User: A glutamate on a helix of human BTB/POZ domain-containing protein 19 (BTBD19) meets an arginine and two aromatic rings from an 81-residue minibinder.

Target: MEPLGLVVHGKAEPFSAALRSLVNNPRYSDVCFVVGQERQEVFAHRCLLACRCNFFQRLLGTEPGPGVPSPVVLSTVPTEAFLAVLEFLYTNSVKLYRHSVLEVLTAAVEYGLEELRELCLQFVVKVLDVDLVCEALQVAVTFGLGQLQERCVAFIEAHSQEALRTRGFLELSAAALLPLLRSDKLCVDEAELVRAARSWARVGAAVLERPVAEVAAPVVKELRLALLAPAELSALEEQNRQEPLIPVEQIVEAWKCHALRRGDEARGAPCRRRRGTLPREHHRFLDLSFK

Starting binder: SKIVFIRIWIWRHSPERIIRYAWEEAREYAEEGYEVWIFIYGGTEEELREIFEALKELLEKAGLKVRIEIKDGTIWIEARE

Backbone model:
């Protein structure tokens, strides 16, 4: 038996504005974060964080602090992204920007904020462009964001040459690069793709302090060397002697495809032209089954 | 109740560098009285296992109270004096 009553609502905007005024406000604050490499102090309110976010409930604990709150260091999140998270926790809304949304998304995943994560995903897809897509792909692969990964791969397939020349491409992990190299829809000539893979491996080699060949090993089998013209394959052999990238055995298999005219009997990715590319004259032996 | 949270991306560093960096940061902050939370992302199961076993040994050998686990492709470390 429920008493007769009516839920009534005040205006949402003044309520939200009042709470927004507390974001990074030392008034009534009982926790101070030291955020990012700039070590920016950010004041916050434990009750709002803990009731809205299980990560902060665990991080901050249940004990009331002594008079002056001890700082909590968040050494790797940018201040702007952290403030966006706070605004969302305080007001249930946040303004997202292209330049920071991937860091806000990363923070949302780390802090277990599923709704903010979904809102960031929608925004990333909306603002996706050539200069953002590889970084977005990396975030998607790192956190298992399948929907975002599919959208990034499709975008790169449609803008292949431009995307492969970005800094974001050079900074991909092997795990993020693999879906691209496996794609039959990639609109890039295979000789250009080999050059892009070498550039990628050089950057990884410098960062990881590993030989280029070791960095490239997880991905090189996805390069379809039989698609290279004989002159291109010969040039690759010379480059490989100077700076090893691809196992000799893989190059030998490509020469076998040319020499034995195995295109119509060879199956699998190494012989199949990527659908977005124009056929080249040396591909004729790969397509002999249609004669 | 000082806390530091550190994010590390595996694909940005060699396993040896990740292990050294995480250990040095955890030790230094713990000596200053911090509870240290480290999340290490990415990498293969083999890389994660290598990093996990090395850090567990190093952090416990340094006399820190450590909780360390692998969950959903991520190493989670909580360490304190």
């Amino acid at each position: 038996m429920e008493p007769l009553g009516l839920v009534v609502h005040g205006k949402a905007e003044p309520f939200s504005a009042a709470l927004r005024s507390l974001v990074n406000n030392p008034r009534y604050s009982d926790v101070c974060f030291v955020v990012g490499q700039e070590r920016q102090e950010v004041f916050a309110h434990r009750c709002l964080l803990a009731c809205r976010c299980n990560f902060f409930q665990r991080l901050l604990g249940t004990e009331p602090g002594p008079g002056v709150p001890s700082p909590v260091v968040l050494s790797t999140v940018p201040t702007e992204a952290f403030l966006a998270v706070l605004e969302f926790l305080y007001t249930n809304s946040v303004k997202l920007y292209r330049h920071s949304v991937l860091e806000v998304l990363t923070a949302a995943v780390e802090y277990g904020l599923e709704e903010l994560r979904e809102l960031c995903l929608q925004f990333v897809v909306k603002v996706l462009d050539v200069d953002l897509v590889c970084e977005a792909l990396q975030v998607a692969v790192t956190f298992g964001l399948g929907q975002l990964q599919e959208r990034c791969v499709a975008f790169i397939e449609a803008h292949s040459q431009e995307a492969l020349r970005t800094r974001g491409f050079l900074e991909l992990s092997a795990a993020a690069l693999l879906p691209l190299l496996r794609s039959d829809k990639l609109c890039v000539d295979e000789a250009e793709l080999v050059r892009a893979a070498r550039s990628w491996a050089r950057v990884g080699a410098a960062v990881l302090e590993r030989p280029v060949a070791e960095v490239a090993a997880p991905v090189v089998k996805e390069l379809r060397l039989a698609l290279l013209a004989p002159a291109e394959l010969s040039a690759l052999e010379e480059q490989n002697r100077q700076e090893p990238l691809i196992p000799v055995e893989q190059i030998v298999e490509a020469w076998k495809c040319h020499a034995l005219r195995r295109g119509d009997e060879a199956r699998g990715a190494p012989c199949r032209r990527r659908r977005g590319t124009l056929p080249r004259e040396h591909h004729r032996f790969l397509d002999l089954s249609f004669k | 109740s000082k806390i530091v949270f550190i994010r590390i991306w595996i694909w940005r560093h060699s396993p040896e560098r990740i292990i050294r960096y995480a250990w040095e940061e955890a030790r230094e902050y713990a000596e200053e009285g911090y509870e240290v939370w480290i999340f290490i992302y990415g990498g293969t199961e083999e890389e994660l296992r290598e990093i996990f076993e090395a850090l567990k040994e190093l952090l416990e050998k340094a006399g820190l109270k450590v909780r360390i686990e692998i969950k959903d492709g991520t190493i989670w470390i909580e360490a304190r004096e």

How are mutants compared?

Expert: Each faces the incumbent, the best design so far. All structures, and all verdicts on whether binding rises, falls or holds, are computed rather than measured.

User: Any binding penalty from W11Y/P15I?

Expert: None predicted, and no bonus, so the start stays. In the binder's loop, Tyr11 keeps tryptophan's packing against target Gln138 and Ser173 but loses Leu172. Helical Ile15 makes no lasting contact.

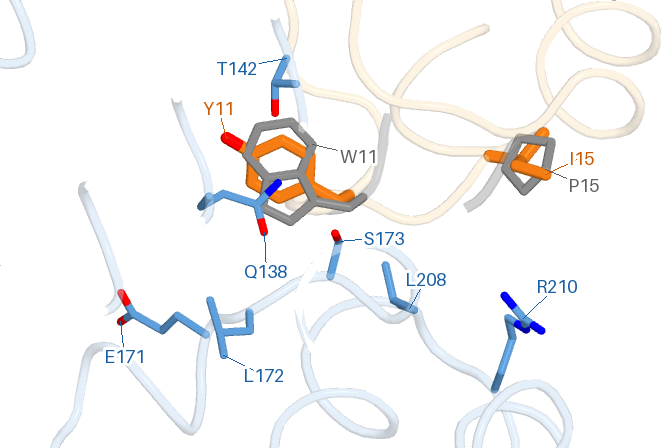
W11Y/P15I near target Gln138, Leu172 and Ser173, with old side chains gray, new ones orange and target residues blue. Each close-up shows one of several predicted models, with close polar atoms joined by dashes; a bond that most other predictions lack is treated as absent in the text.

User: Would I3L/R67E bind better or worse?

Expert: Neither, by prediction. Like isoleucine, Leu3 in the binder's first strand rests against target Leu59 and Val72. Binder Glu67 removes a like charge beside target Arg58, without evident benefit.

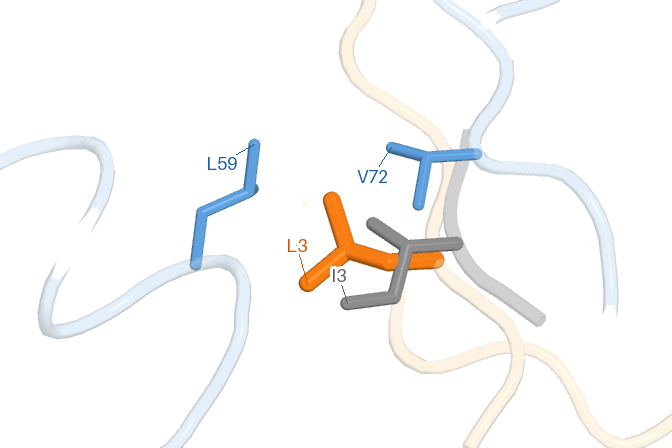
I3L beside target Leu59 and Val72.

User: Would skipping I10L/E50R mean missing a better binder?

Expert: Yes, predicted binding improves greatly, making this the incumbent. The contacts don't explain it: binder Leu10, in a loop, has no steady partner, and helical Arg50 brings a like charge near target Arg210.

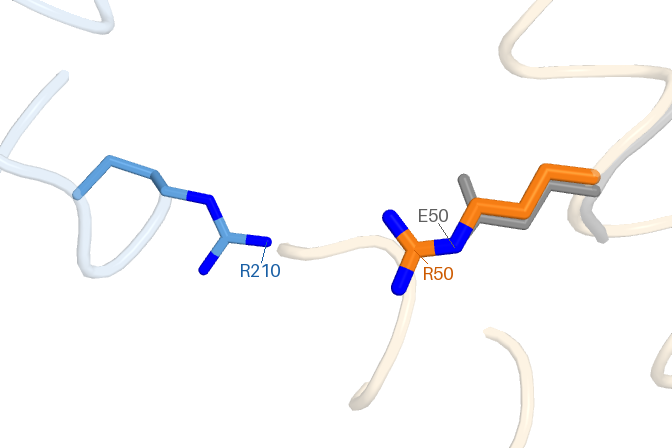
E50R near target Arg210.

User: Is binding preserved in L10A/Y41F/T44D?

Expert: No, it is predicted to fall sharply. On the binder's second strand, Phe41 still meets target Glu110 and Phe143 but lacks the hydroxyl that bonds to Glu110. That may be costly, though binder loop residues Ala10 and Asp44 could matter indirectly.

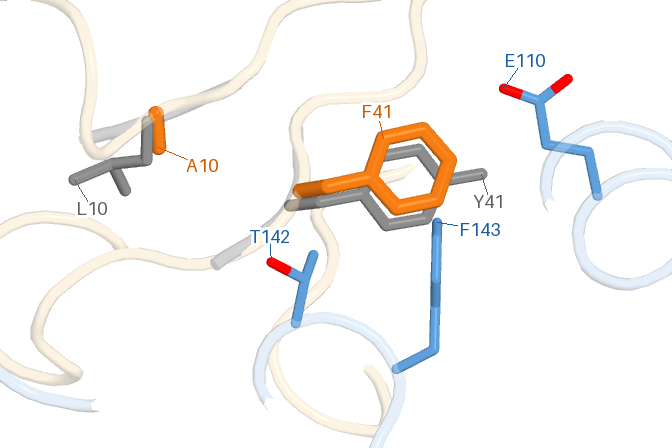
Y41F and L10A with target Glu110 and Phe143.

User: Could R7M/L10A/F39R weaken the interaction?

Expert: Yes, the modelled loss is large. Replacing Arg7 on the binder's first strand removes salt bridges to target Glu103 and Glu110. Binder Arg39 gains one to Glu110, apparently too little compensation, although Ala10 may also contribute.

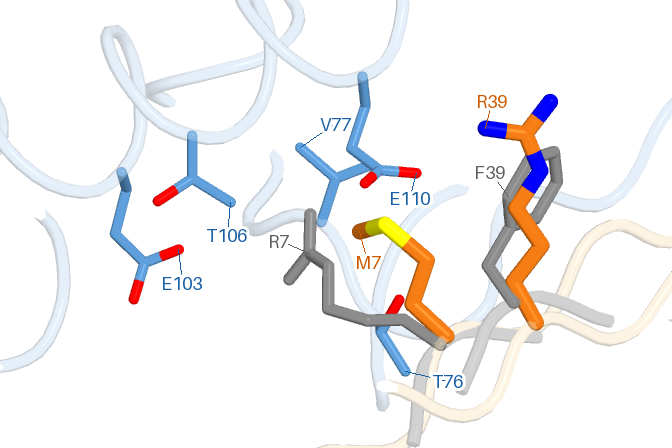
R7M and F39R near target Glu103 and Glu110.

User: Does L10A/R12F/E25D gain or lose affinity?

Expert: It loses heavily in the prediction, which cannot place the binder reliably. Beforehand, binder Arg12 only grazes target Val207 and Leu208, and the other two lack steady partners, so the cause is unclear.

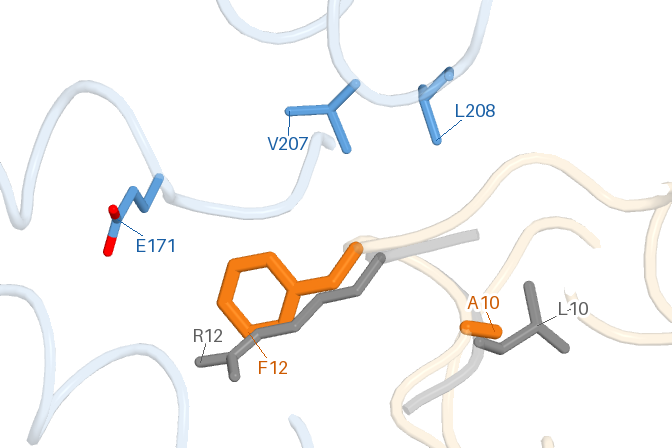
R12F and L10A with target Glu171, Val207 and Leu208.

User: Any penalty from L10A/H13F/R50E?

Expert: None; a slight predicted bonus makes it the incumbent. Binder Glu50 turns repulsion from target Arg210 into a salt bridge, a plausible help, while Phe13 skims target Val207 and Leu208 as histidine does. Binder Ala10 is evidently tolerable here, suggesting the earlier losses involve its companion mutations.

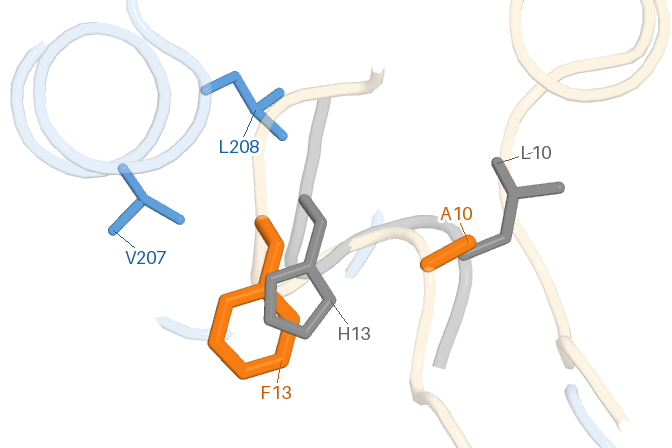
H13F and L10A near target Val207 and Leu208.

User: Would V4M/S14R/E50V bind better or worse?

Expert: Worse, by prediction. Binder Arg14 trades serine's snug packing against target Leu208 and Glu209 for a salt bridge to Glu209, perhaps fitting poorly in this loop. Binder Val50 forfeits the bridge to target Arg210, while Met4 keeps touching target Val73.

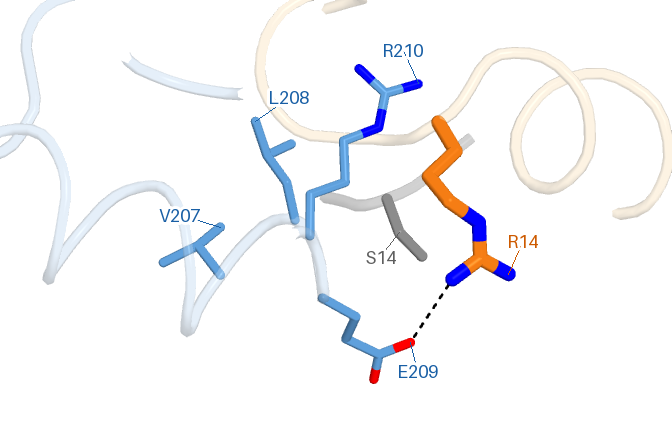
S14R near target Leu208, Glu209 and Arg210.

User: If I drop F13Y/F39L/E50R, do I miss a better binder?

Expert: No, expected binding is similar. Binder Tyr13 only brushes target Leu208, and Leu39 has no steady partner. Binder Arg50 loses the bridge to target Arg210, suggesting that pairing is dispensable.

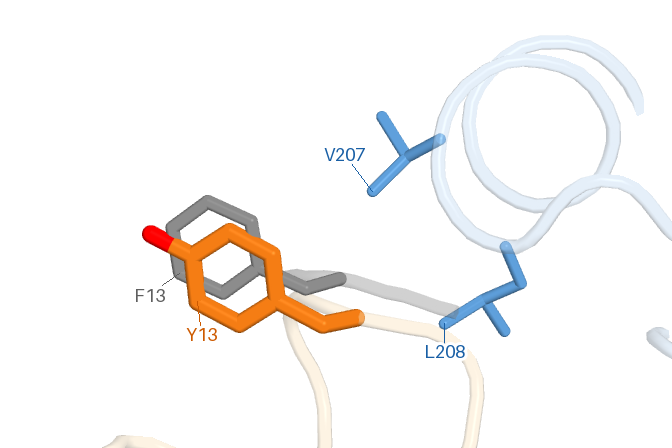
F13Y near target Val207 and Leu208.

User: Does I3M/R17G preserve binding?

Expert: Essentially yes, as modelled. Binder Met3 still packs against target Leu59 and adds a backbone hydrogen bond with Pro71. Binder Gly17 gives up only a glancing contact with target Glu209.

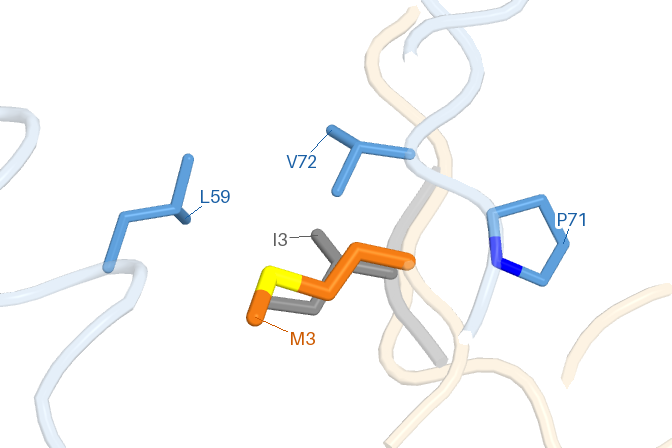
I3M beside target Leu59, Pro71 and Val72.

User: Could F13W/E50R weaken the interaction?

Expert: Unlikely; it is predicted to stay similar. Even tryptophan at binder position 13 merely grazes target Val207 and Leu208, and losing the salt bridge from binder Glu50 again brings no net cost.

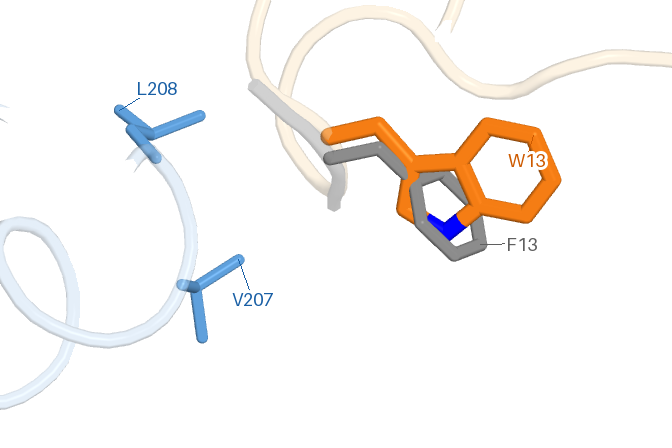
F13W near target Val207 and Leu208.

User: Does I3F/F13H/E50R gain or lose affinity?

Expert: It gains slightly in predicted affinity and becomes the incumbent. Binder Phe3 keeps target Leu59, adding packing against Val72 and a backbone bond with Pro71. The ring may fill this hydrophobic patch better, though it isn't tested alone. Binder His13 remains peripheral, and Arg50 again faces positively charged target Arg210.

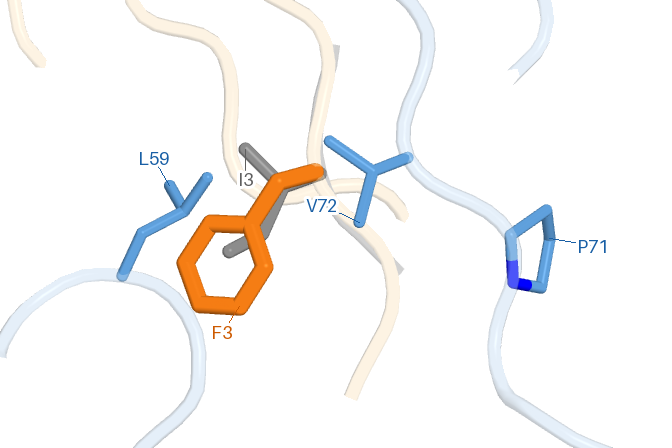
I3F beside target Leu59, Pro71 and Val72.

User: Any penalty from F3I/W11Y/E24K?

Expert: None computed, and no bonus. Binder Ile3 loses target Val72, Tyr11 loses target Thr142 and a hydrogen bond to Glu171's backbone, and Lys24 has no stable contact. Binder Phe5 picks up target Phe55, Leu59 and Val72, possibly compensating.

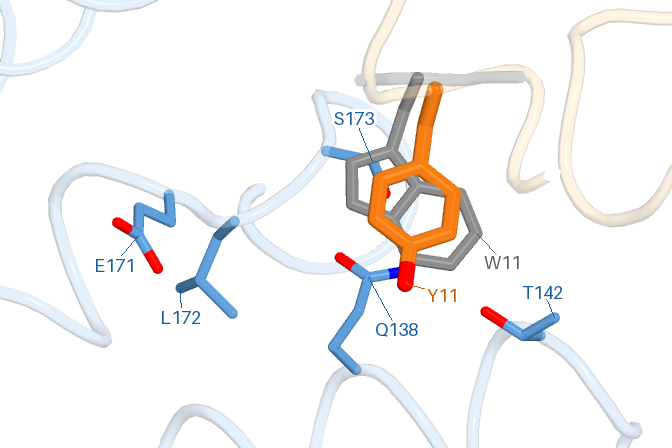
W11Y near target Gln138, Thr142 and Glu171.

User: Would F39R/W76Y bind better or worse?

Expert: Better, by prediction, so it becomes the incumbent. Where Phe39 on the binder's second strand lacks a steady partner, arginine's long side chain donates a hydrogen bond to target Glu110's backbone. Binder Tyr76, on the fourth strand, has no lasting contact, but nearby Glu78 regains a salt bridge to target Arg58. Either mutation could be responsible.

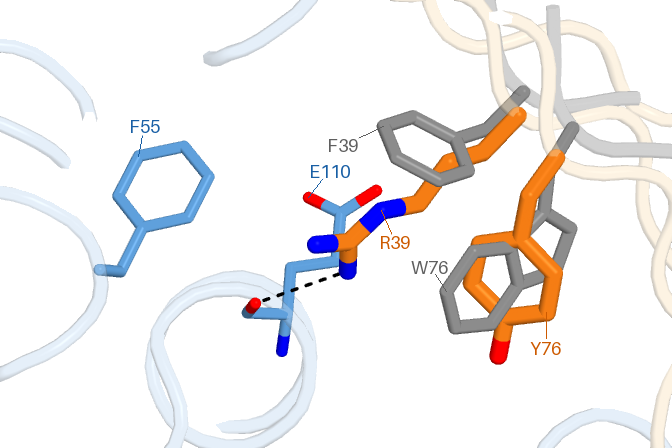
F39R/W76Y with target Phe55 and Glu110.

User: Would omitting K2T/E46D mean missing a better binder?

Expert: No, computed binding is about the same. Binder Thr2 exchanges lysine's packing against target Pro71 for packing and a hydrogen bond at Ser70. Helical Asp46 in the binder stays uninvolved.

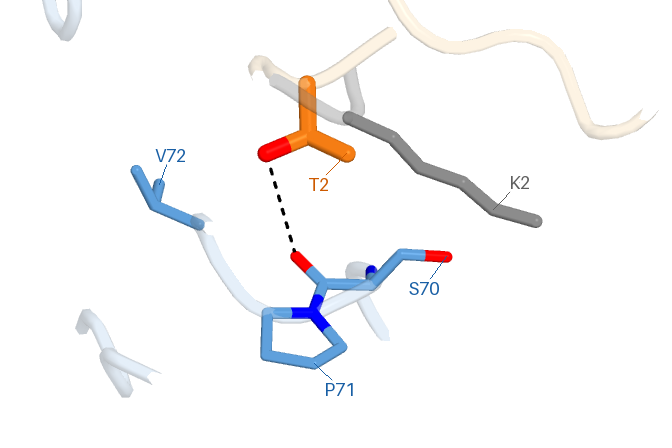
K2T near target Ser70 and Pro71.

User: Is binding preserved with R17M?

Expert: Yes, in the prediction. The binder's first helix loses its salt bridge to target Glu209, and since this mutation comes alone, that bridge appears to contribute little.

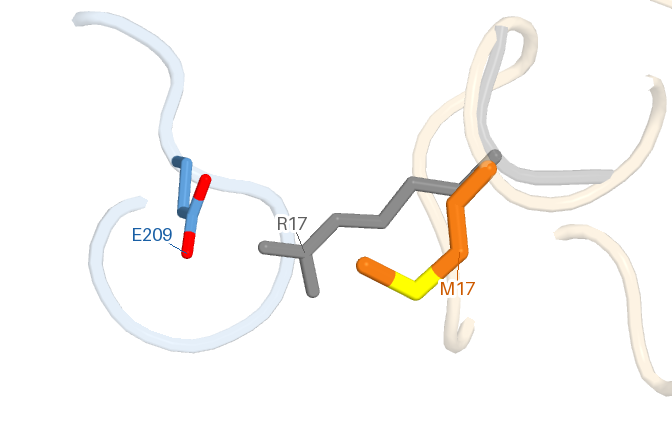
R17M near target Glu209.

User: Could F3I/S14D/Y76W weaken the interaction?

Expert: Yes, weaker binding is expected. Binder Ile3 loses target Val72 and the Pro71 backbone bond, while Trp76 makes no steady contact. Binder Asp14 swaps a light touch on target Leu208 for a salt bridge with Arg210. F3I is tolerated in an earlier mutant, so the other mutations may matter more.

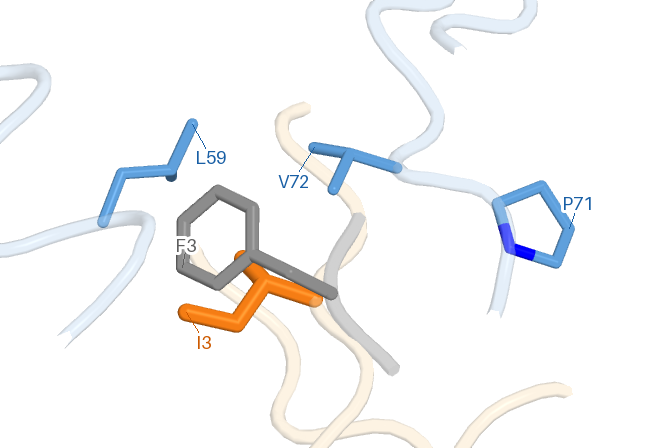
F3I beside target Leu59, Pro71 and Val72.

User: Which design is best overall?

Expert: The incumbent carrying I3F/I10A/F39R/E50R/W76Y is predicted to bind far better than the start, with a confidently modelled interface.

Final binder: SKFVFIRIWAWRHSPERIIRYAWEEAREYAEEGYEVWIRIYGGTEEELRRIFEALKELLEKAGLKVRIEIKDGTIYIEARE

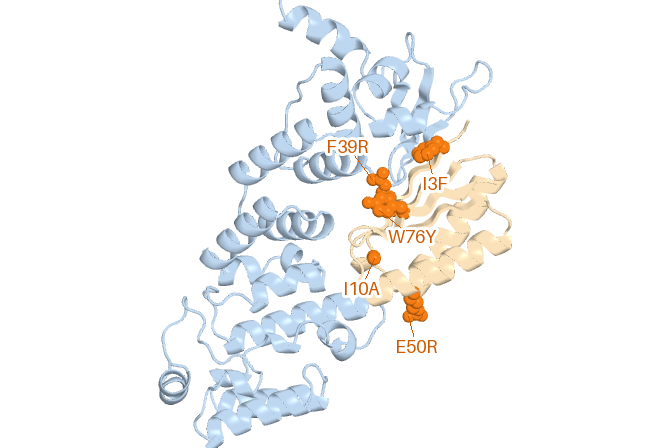
The final complex, target pale blue and binder pale orange, with side chains that differ from the start as orange spheres.

User: What does this target want from a binder?

Expert: The predictions favor a first strand that pairs with the backbone of target Pro71, Val73 and Ser75, with a hydrophobic residue at binder position 3, perhaps best phenylalanine, against target Leu59. Around target Glu110, they favor positive charge and hydrogen-bond donors: binder Arg7, Tyr41 and Arg39, the last accompanied by Tyr76. Binder Phe5, Trp9 and Trp37 supply aromatic packing, though none is varied, and position 11 accepts tryptophan or tyrosine.

Mutants that remove binder Arg7, Arg12 or the Tyr41 hydroxyl, or put a charge at Ser14, are predicted to bind worse, so these changes seem best avoided, although each comes with other mutations. Larger rings at binder position 13 and salt bridges to target Glu209 or Arg210 offer no consistent predicted gain.